Changing a nanobody against a YbaK domain protein

The target is a YbaK/aminoacyl-tRNA synthetase-associated domain-containing protein from Bacillota: MNKTEIYQYLTENNIWYEITKHEAVYNMEELKAVELPYPEWDAKNLFVRDDKKRNYYLITVKGEKRVDLKEFRKQNGLRNLSFASEADLMEYMRLTPGAVSPLGLLNDPEHQVQFYLDAELAGNKIGVHPNDNTATVWMETDDLIKLIQNNGNEVHVVNI

The starting binder is a nanobody: QVQLVESGGGLVQAGGSLRLSCTASGRTSDISVMAWFRQAPGKERDRVSAIILFENATWYHDSVKGRFTISRDNAKNTVYLQMNSLKPEDTAVYYCAAKLSFRPRGEPREYYWGQGTQVTVSS

Computed backbone of the complex, before any changes:
């Protein structure tokens, strides 16, 4: 799904969303220069894999948070983690590095990527890319969780 | 469509404990998140703790971790906040809040709010 297909998909599912258009951004620092309607709910997304390259995870937290992968894997009973490759990102989510988003999980045809969401975001709004780094989509976190669950991906709402 | 009633607030000395309760009525089967917020004088309303019902997950603000515990009694549609080791900084009006899993298209979801209960922690 591209940006336009994402918007169409959200509309067809009766999901509230708001769009902020901007120049292409490649990190949270560049996004800070953009005037955002809900800046505290802009999200950061980490695509990681285990040391056997068998399990893939997308970790989503508030943009200002720092994620300690060693603590994360210990707290969740996982193997050692490292960032997944650009080739992995293209294979599993059909995304480029600047466009990493939980909405990319809708492109995971075998539902292999597990979604880990920081519980702080539950019950709040979330800002994520619509699989395209020239926009940010604002939606209810709980609607995003349900979309990904309905796609068949394993979802974990935990403290990160 | 959802009504929330809090109880359990009051005056307590620093180091003491209180247990807040919140009973939900109405469309309680549609509730996706139950939360406790607090508002001190001159400050914004901040979320203190939440229970994410469909994941059986809990969340705590850093300022209360290890001291506060959120829990649920499904049979009574009641959520509790056990507040231990209370500090003067915990003094606030505490609000129960709920979010439903469904909203009409084109509208963001909003919290339903209780009336609030005063918690005062004296030194």
């Amino acid at each position: 799904m591209n940006k336009t297909e994402i918007y169409q998909y959200l509309t067809e599912n009766n999901i509230w969303y708001e769009i902020t258009k901007h120049e292409a951004v490649y990190n949270m620092e560049e996004l800070k220069a953009v005037e955002l309607p809900y800046p505290e709910w802009d999200a950061k997304n980490l695509f990681v894999r285990d040391d056997k390259k068998r399990n893939y995870y997308l970790i989503t937290v508030k943009g200002e948070k720092r994620v300690d992968l060693k603590e994360f894997r210990k707290q969740n009973g996982l193997r050692n983690l490292s960032f997944a490759s650009e080739a992995d990102l293209m294979e599993y989510m059909r995304l480029t590095p600047g466009a990493v988003s939980p909405l990319g999980l809708l492109n995971d045809p075998e539902h292999q990527v597990q979604f880990y969401l920081d519980a702080e975001l539950a019950g709040n709004k979330i800002g994520v890319h619509p699989n395209d780094n020239t926009a940010t989509v604002w939606m209810e976190t709980d609607d995003l969780i349900k979309l990904i669950q309905n796609n068949g991906n394993e979802v974990h709402v935990v403290n990160i | 469509q959802v009504q929330l009633v809090e109880s359990g607030g009051g005056l307590v000395q620093a180091g003491g404990s209180l247990r807040l309760s919140c009973t939900a009525s109405g469309r309680t089967s549609d509730i996706s998140v139950m939360a406790w917020f607090r508002q001190a004088p001159g400050k914004e309303r901040d979320r203190v703790s939440a229970i994410i019902l469909f994941e059986n997950a809990t969340w705590y603000h850093d300022s209360v971790k290890g001291r506060f515990t959120i829990s649920r009694d499904n049979a009574k549609n009641t959520v509790y906040l056990q507040m231990n080791s209370l500090k003067p900084e915990d003094t606030a009006v505490y609000y129960c809040a709920a979010k439903l899993s469904f909203r009409p298209r084109g509208e963001p979801r909003e919290y339903y709010w209780g009336q609030g209960t005063q918690v005062t922690v004296s030194s």

The site on the target takes in a loop carrying Ala122 and Gly123, an acidic patch of Glu140, Asp142 and Asp143, a strand around Val157, and a second loop with Asn14 and Trp16. Residues are numbered sequentially along each chain, not by an antibody scheme. Every structure and every effect on binding here is computed, and none is measured at the bench.

We begin by changing the binder's isoleucine 52 to phenylalanine and tyrosine 111 to glutamine. This mutant ranks far worse. In the starting design, Ile52 in CDR2 rests against the target's Ala122, and Tyr111 in CDR3 hydrogen-bonds to the backbone of Gly123. The mutant has no reliable docked position, and we cannot separate the two changes.

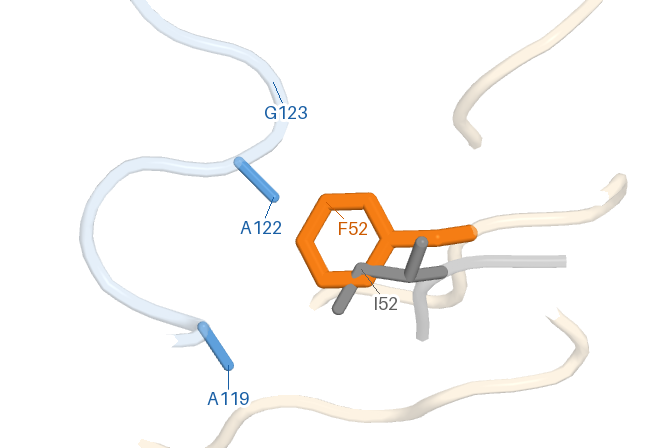
Isoleucine 52 to phenylalanine near the target's Ala119, Ala122 and Gly123, with the old side chain gray, the new one orange and target residues blue. Throughout, dashed lines are the polar contacts of just the one model drawn; the discussion ignores those that don't recur across predictions.

Now take tyrosine 111 to phenylalanine alone. Predicted binding is much weaker, again without a trustworthy placement. Only a hydroxyl is removed, so its bond to the target's Gly123 seems important in this particular design.

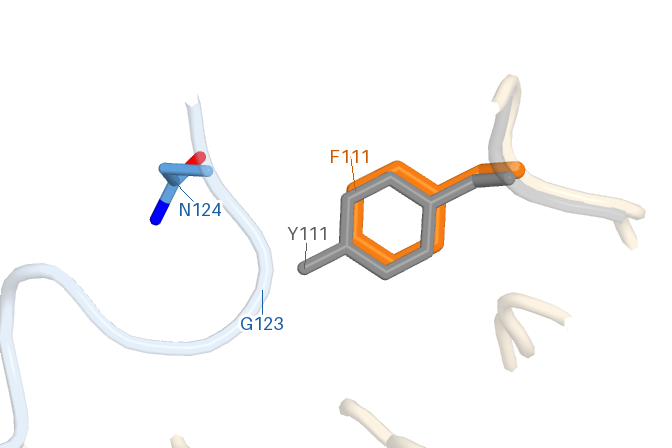
Tyrosine 111 to phenylalanine beside the target's Gly123 and Asn124.

Pairing isoleucine 52 to serine with tyrosine 111 to valine gives a large predicted loss. The binding mode becomes uncertain. Both side chains shrink, which could cost the packing on the target's Ala122, the bond to Gly123, or both.

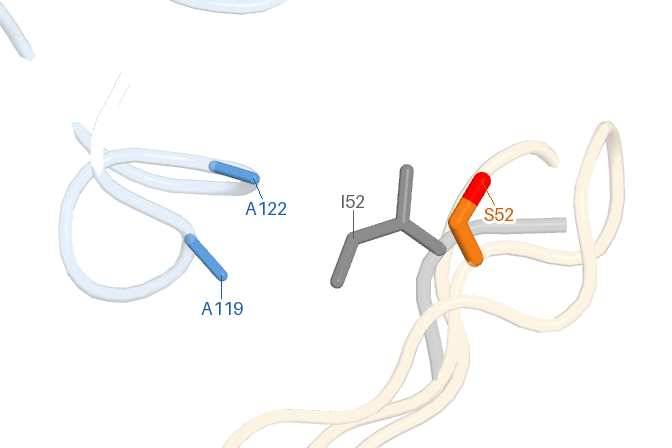
Isoleucine 52 to serine, overlaid on the earlier pose, with the target's Ala119 and Ala122.

Changing tryptophan 59 to glutamate is predicted to be strongly deleterious. This CDR2 tryptophan lies against the target's Ala119 and Glu120, and the mutant finds no convincing fit. Plausibly, we have removed a broad packing surface and put one negative charge beside another.

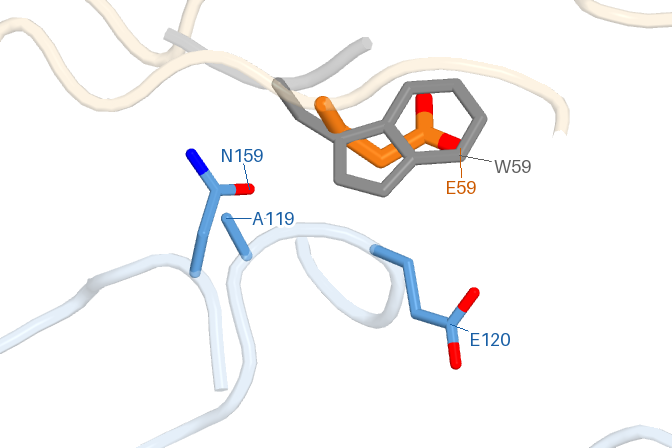
Tryptophan 59 to glutamate near the target's Ala119, Glu120 and Asn159.

Also in CDR2, glutamate 55 to glutamine ranks better. The glutamate hydrogen-bonds to the target's Gln149 and leans on Val157. Glutamine instead bonds to the backbone of Val155 and Val157, while the binder's Phe54 gains packing on both valines. An amide can donate hydrogen bonds as well as accept them, which probably suits this strand. This mutant becomes the working design, our basis for comparison.

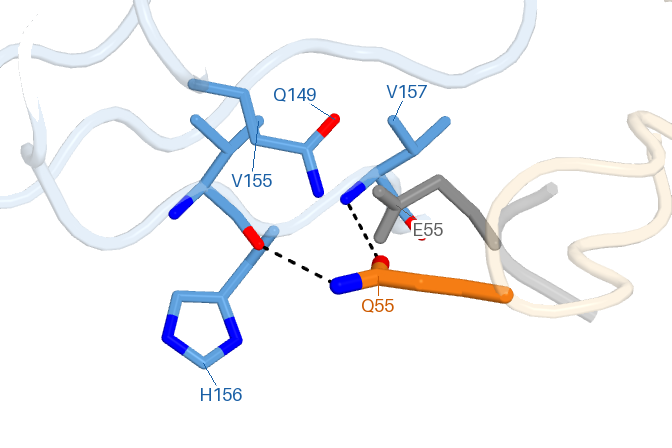
Glutamate 55 to glutamine with the target's Gln149, Val155, His156 and Val157.

Next come valine 33 to isoleucine in CDR1 and alanine 57 to valine in CDR2. Together they are computed to be favorable, and we keep both. Val33 and Ala57 pack on the target's Gly123 and Val157 respectively, yet their larger replacements only graze the surface. Nearby, the binder's Phe54 trades Gln149 and Val155 for Asp142, and its Ser32 loses a hydrogen bond to Asp142. These shifts offer no clear explanation.

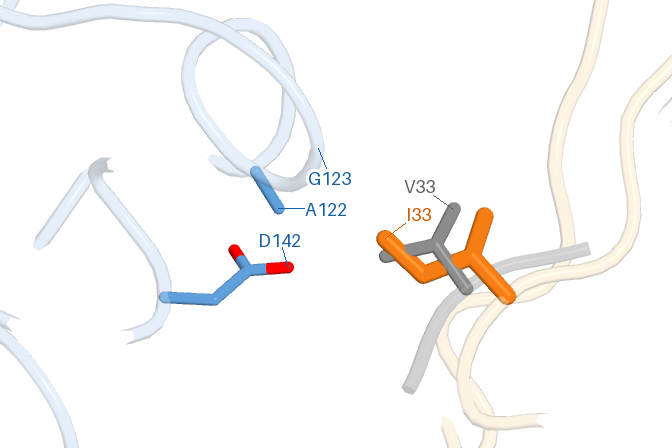
Valine 33 to isoleucine near the target's Ala122, Gly123 and Asp142.

Arginine 109 to lysine, in CDR3, weakens predicted binding. Arginine forms salt bridges with the target's Glu140 and Asp143. Lysine keeps the one to Asp143 and the backbone bond to Glu140, while the binder's Lys99 takes over the Glu140 bridge. The broader charged head of arginine may fit this patch better, so it stays.

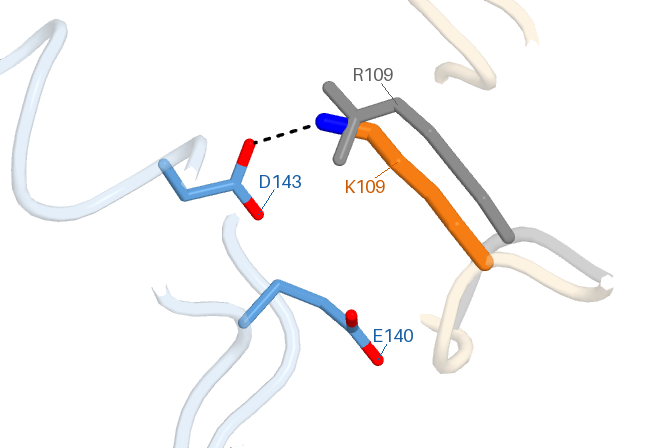
Arginine 109 to lysine facing the target's Glu140 and Asp143.

Further back along CDR3, arginine 103 to serine brings a predicted gain and is carried forward. The arginine touches the target's Asn14 and Ile15 and forms salt bridges with Glu140 and Asp143, whereas serine makes no lasting contact. But the binder's Lys99 now pairs with Glu140 in place of Arg109, and its Ser101 gains a backbone hydrogen bond to the target's Lys146. Perhaps too many long, positive side chains were competing for one patch.

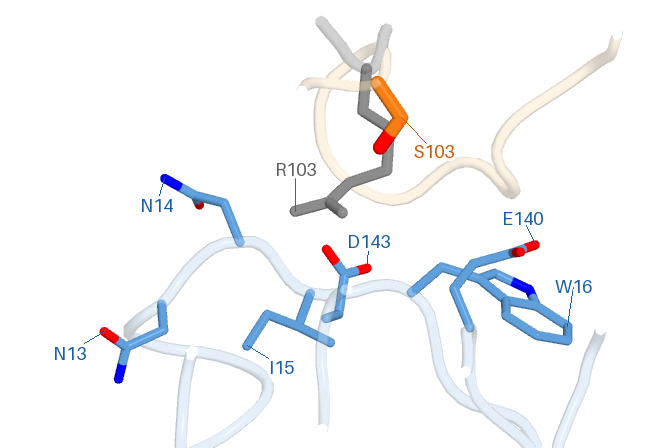
Arginine 103 to serine with the target's Asn13 through Trp16, Glu140 and Asp143.

The next mutant combines isoleucine 33 to methionine, phenylalanine 54 to leucine, valine 57 to leucine and glycine 106 to leucine. It ranks much worse. Leu57 packs more fully against the target, and Met33 shifts from Ala122 to Gly123, but Leu54 lets go of Asp142 and Ile145. The missing aromatic ring is a reasonable suspect, though it is not tested alone.

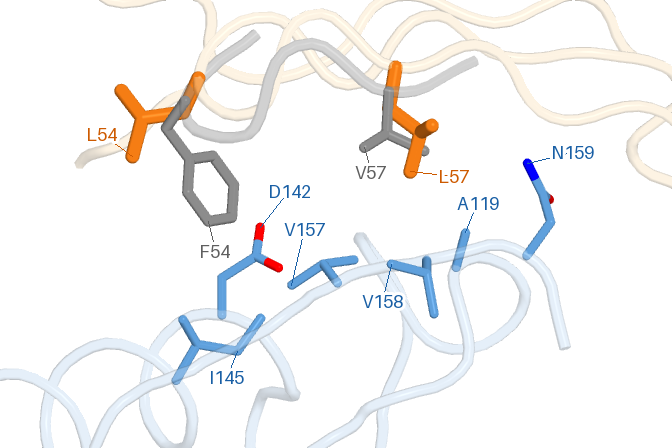
Valine 57 to leucine and phenylalanine 54 to leucine near the target's Ala119, Asp142, Ile145 and Val157 through Asn159.

Consider glutamine 55 to methionine, lysine 99 to histidine, glycine 106 to methionine and arginine 109 to histidine. The set is computed to be highly unfavorable. Both methionines find packing, but the histidines give up the salt bridges to the target's Glu140 and Asp143 and the hydrogen bonds to Gly123 and Glu140. Histidine is shorter and mostly uncharged, so it is likely a poor partner for this acidic patch.

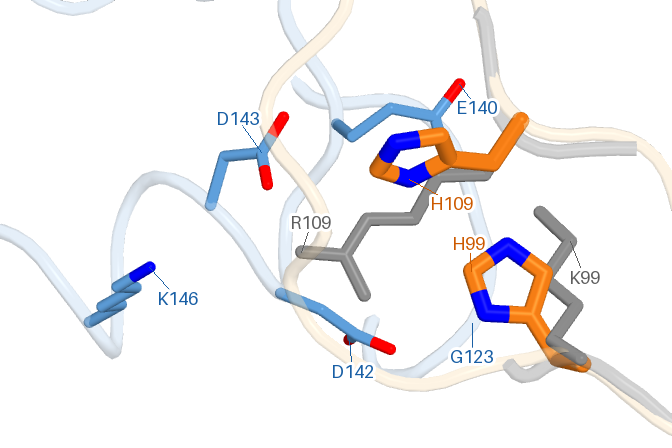
Arginine 109 and lysine 99, each changed to histidine, with the target's Gly123, Glu140, Asp142, Asp143 and Lys146.

With phenylalanine 54 to glutamine, lysine 99 to glycine, glycine 106 to alanine and tyrosine 111 to leucine, predicted binding falls sharply. No dependable pose emerges. The ring on the target's Ile145, a salt bridge to Glu140 and the side chains bonding to Gly123 all go at once, so the cause cannot be narrowed down.

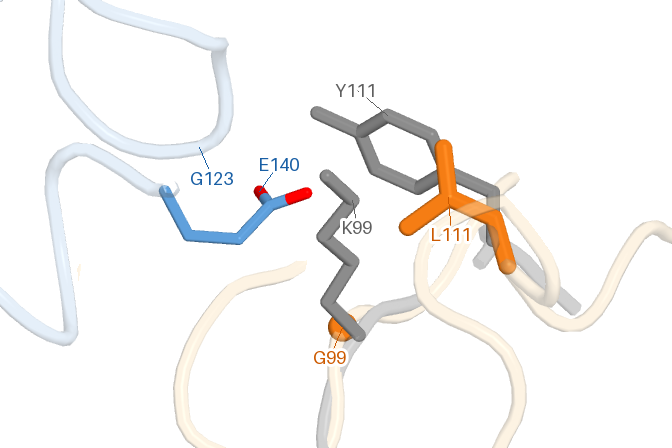
Lysine 99 to glycine and tyrosine 111 to leucine, overlaid on the earlier pose, with the target's Gly123 and Glu140.

Phenylalanine 102 to tyrosine is predicted to be neutral, and we leave it aside. Either ring at this CDR3 position merely brushes the target's Lys146, so the added hydroxyl apparently has little to do.

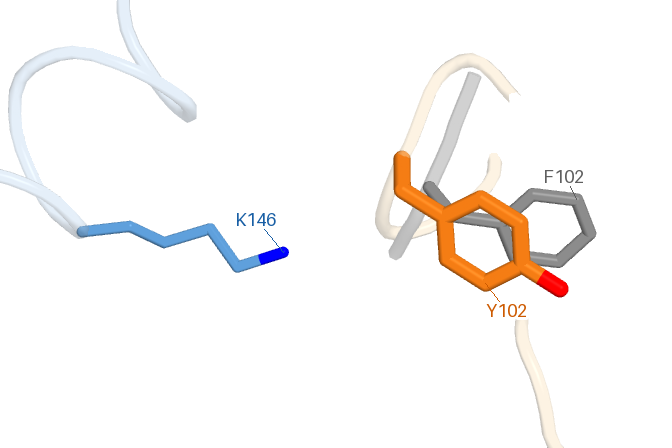
Phenylalanine 102 to tyrosine beside the target's Lys146.

Now we combine leucine 53 to tyrosine, asparagine 56 to aspartate, arginine 105 to proline and glutamate 107 to glutamine. Predicted binding is stronger, and all four join the working design. Positions 53 and 56 make no sustained contact before or after, and 107 still just skims the target's Trp16. Pro105 settles on Asn14, which the arginine was not holding, and the binder's Phe54 moves from Asp142 onto Gln149, Val155 and Val157. Proline may steady CDR3, but no single change can claim the gain.

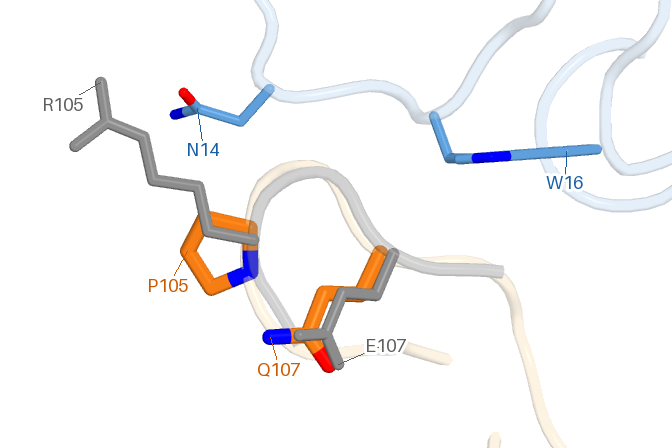
Arginine 105 to proline and glutamate 107 to glutamine near the target's Asn14 and Trp16.

A mutant with threonine 58 to isoleucine, phenylalanine 102 to isoleucine, proline 108 to leucine and tyrosine 111 to phenylalanine ranks about the same, and is not adopted. Position 58 keeps its backbone bond to the target's Asn159, and 102 stays peripheral. Leu108 reaches beyond Trp16 to Lys125 and Glu140. Phe111 loses the bond to Gly123, the change that was so costly in the starting design. Added contacts may compensate here, so the need for that hydroxyl evidently depends on context.

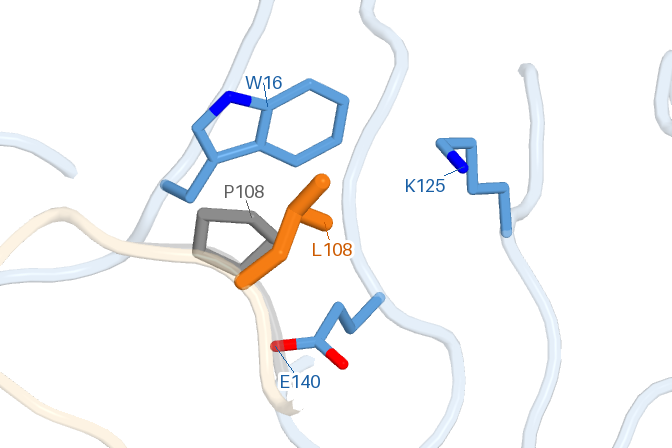
Proline 108 to leucine with the target's Trp16, Lys125 and Glu140.

Then we change isoleucine 52 to lysine, phenylalanine 54 to arginine, phenylalanine 102 to serine and tyrosine 111 to phenylalanine. The predicted loss is large, and the binder cannot be placed with confidence. Putting charges where Ile52 and Phe54 meet the target's Ala122, Ile145, Val155 and Val157 is a likely, though unisolated, cause.

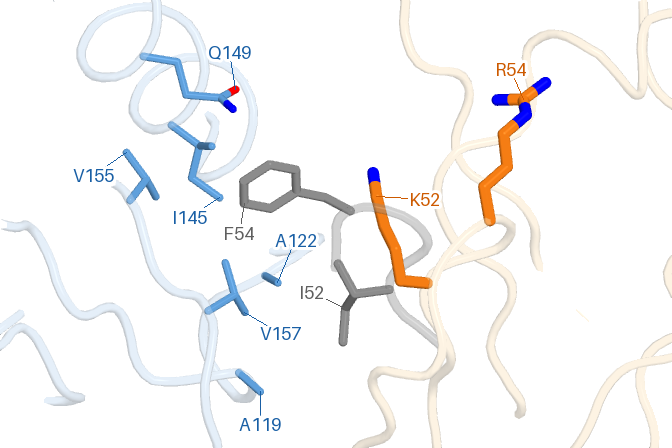
Phenylalanine 54 to arginine and isoleucine 52 to lysine, overlaid on the earlier pose, with the target's Ala119, Ala122, Ile145, Gln149, Val155 and Val157.

The best design overall carries Ile33, Tyr53, Gln55, Asp56, Val57, Ser103, Pro105 and Gln107. It ranks far better than the start, and its interface is modelled with confidence: QVQLVESGGGLVQAGGSLRLSCTASGRTSDISIMAWFRQAPGKERDRVSAIIYFQDVTWYHDSVKGRFTISRDNAKNTVYLQMNSLKPEDTAVYYCAAKLSFSPPGQPREYYWGQGTQVTVSS

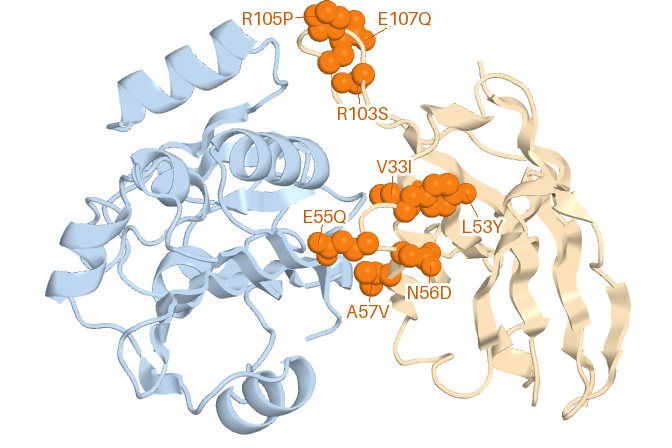
The final complex, with the target pale blue, the binder pale orange and side chains that differ from the start as orange spheres.

So what does this target want? The predictions favor nonpolar packing from CDR2, with Trp59 on the target's Ala119 and Glu120, Ile52 on Ala122, and Phe54 across Ile145 and the valine strand, although the last two are only changed in combinations. They favor hydrogen bonds to the target's backbone, from an amide at binder position 55 and from Tyr111, whose hydroxyl is safest kept. The framework's Arg47 also bonds to that backbone but is never varied.

At the acidic patch, the predictions favor the binder's Lys99 and Arg109, with a small, neutral residue at 103, while position 102 looks tolerant. They argue against charge at the nonpolar CDR2 contacts, against shortening the basic side chains at 99 and 109, and against assuming that every salt bridge is worth keeping.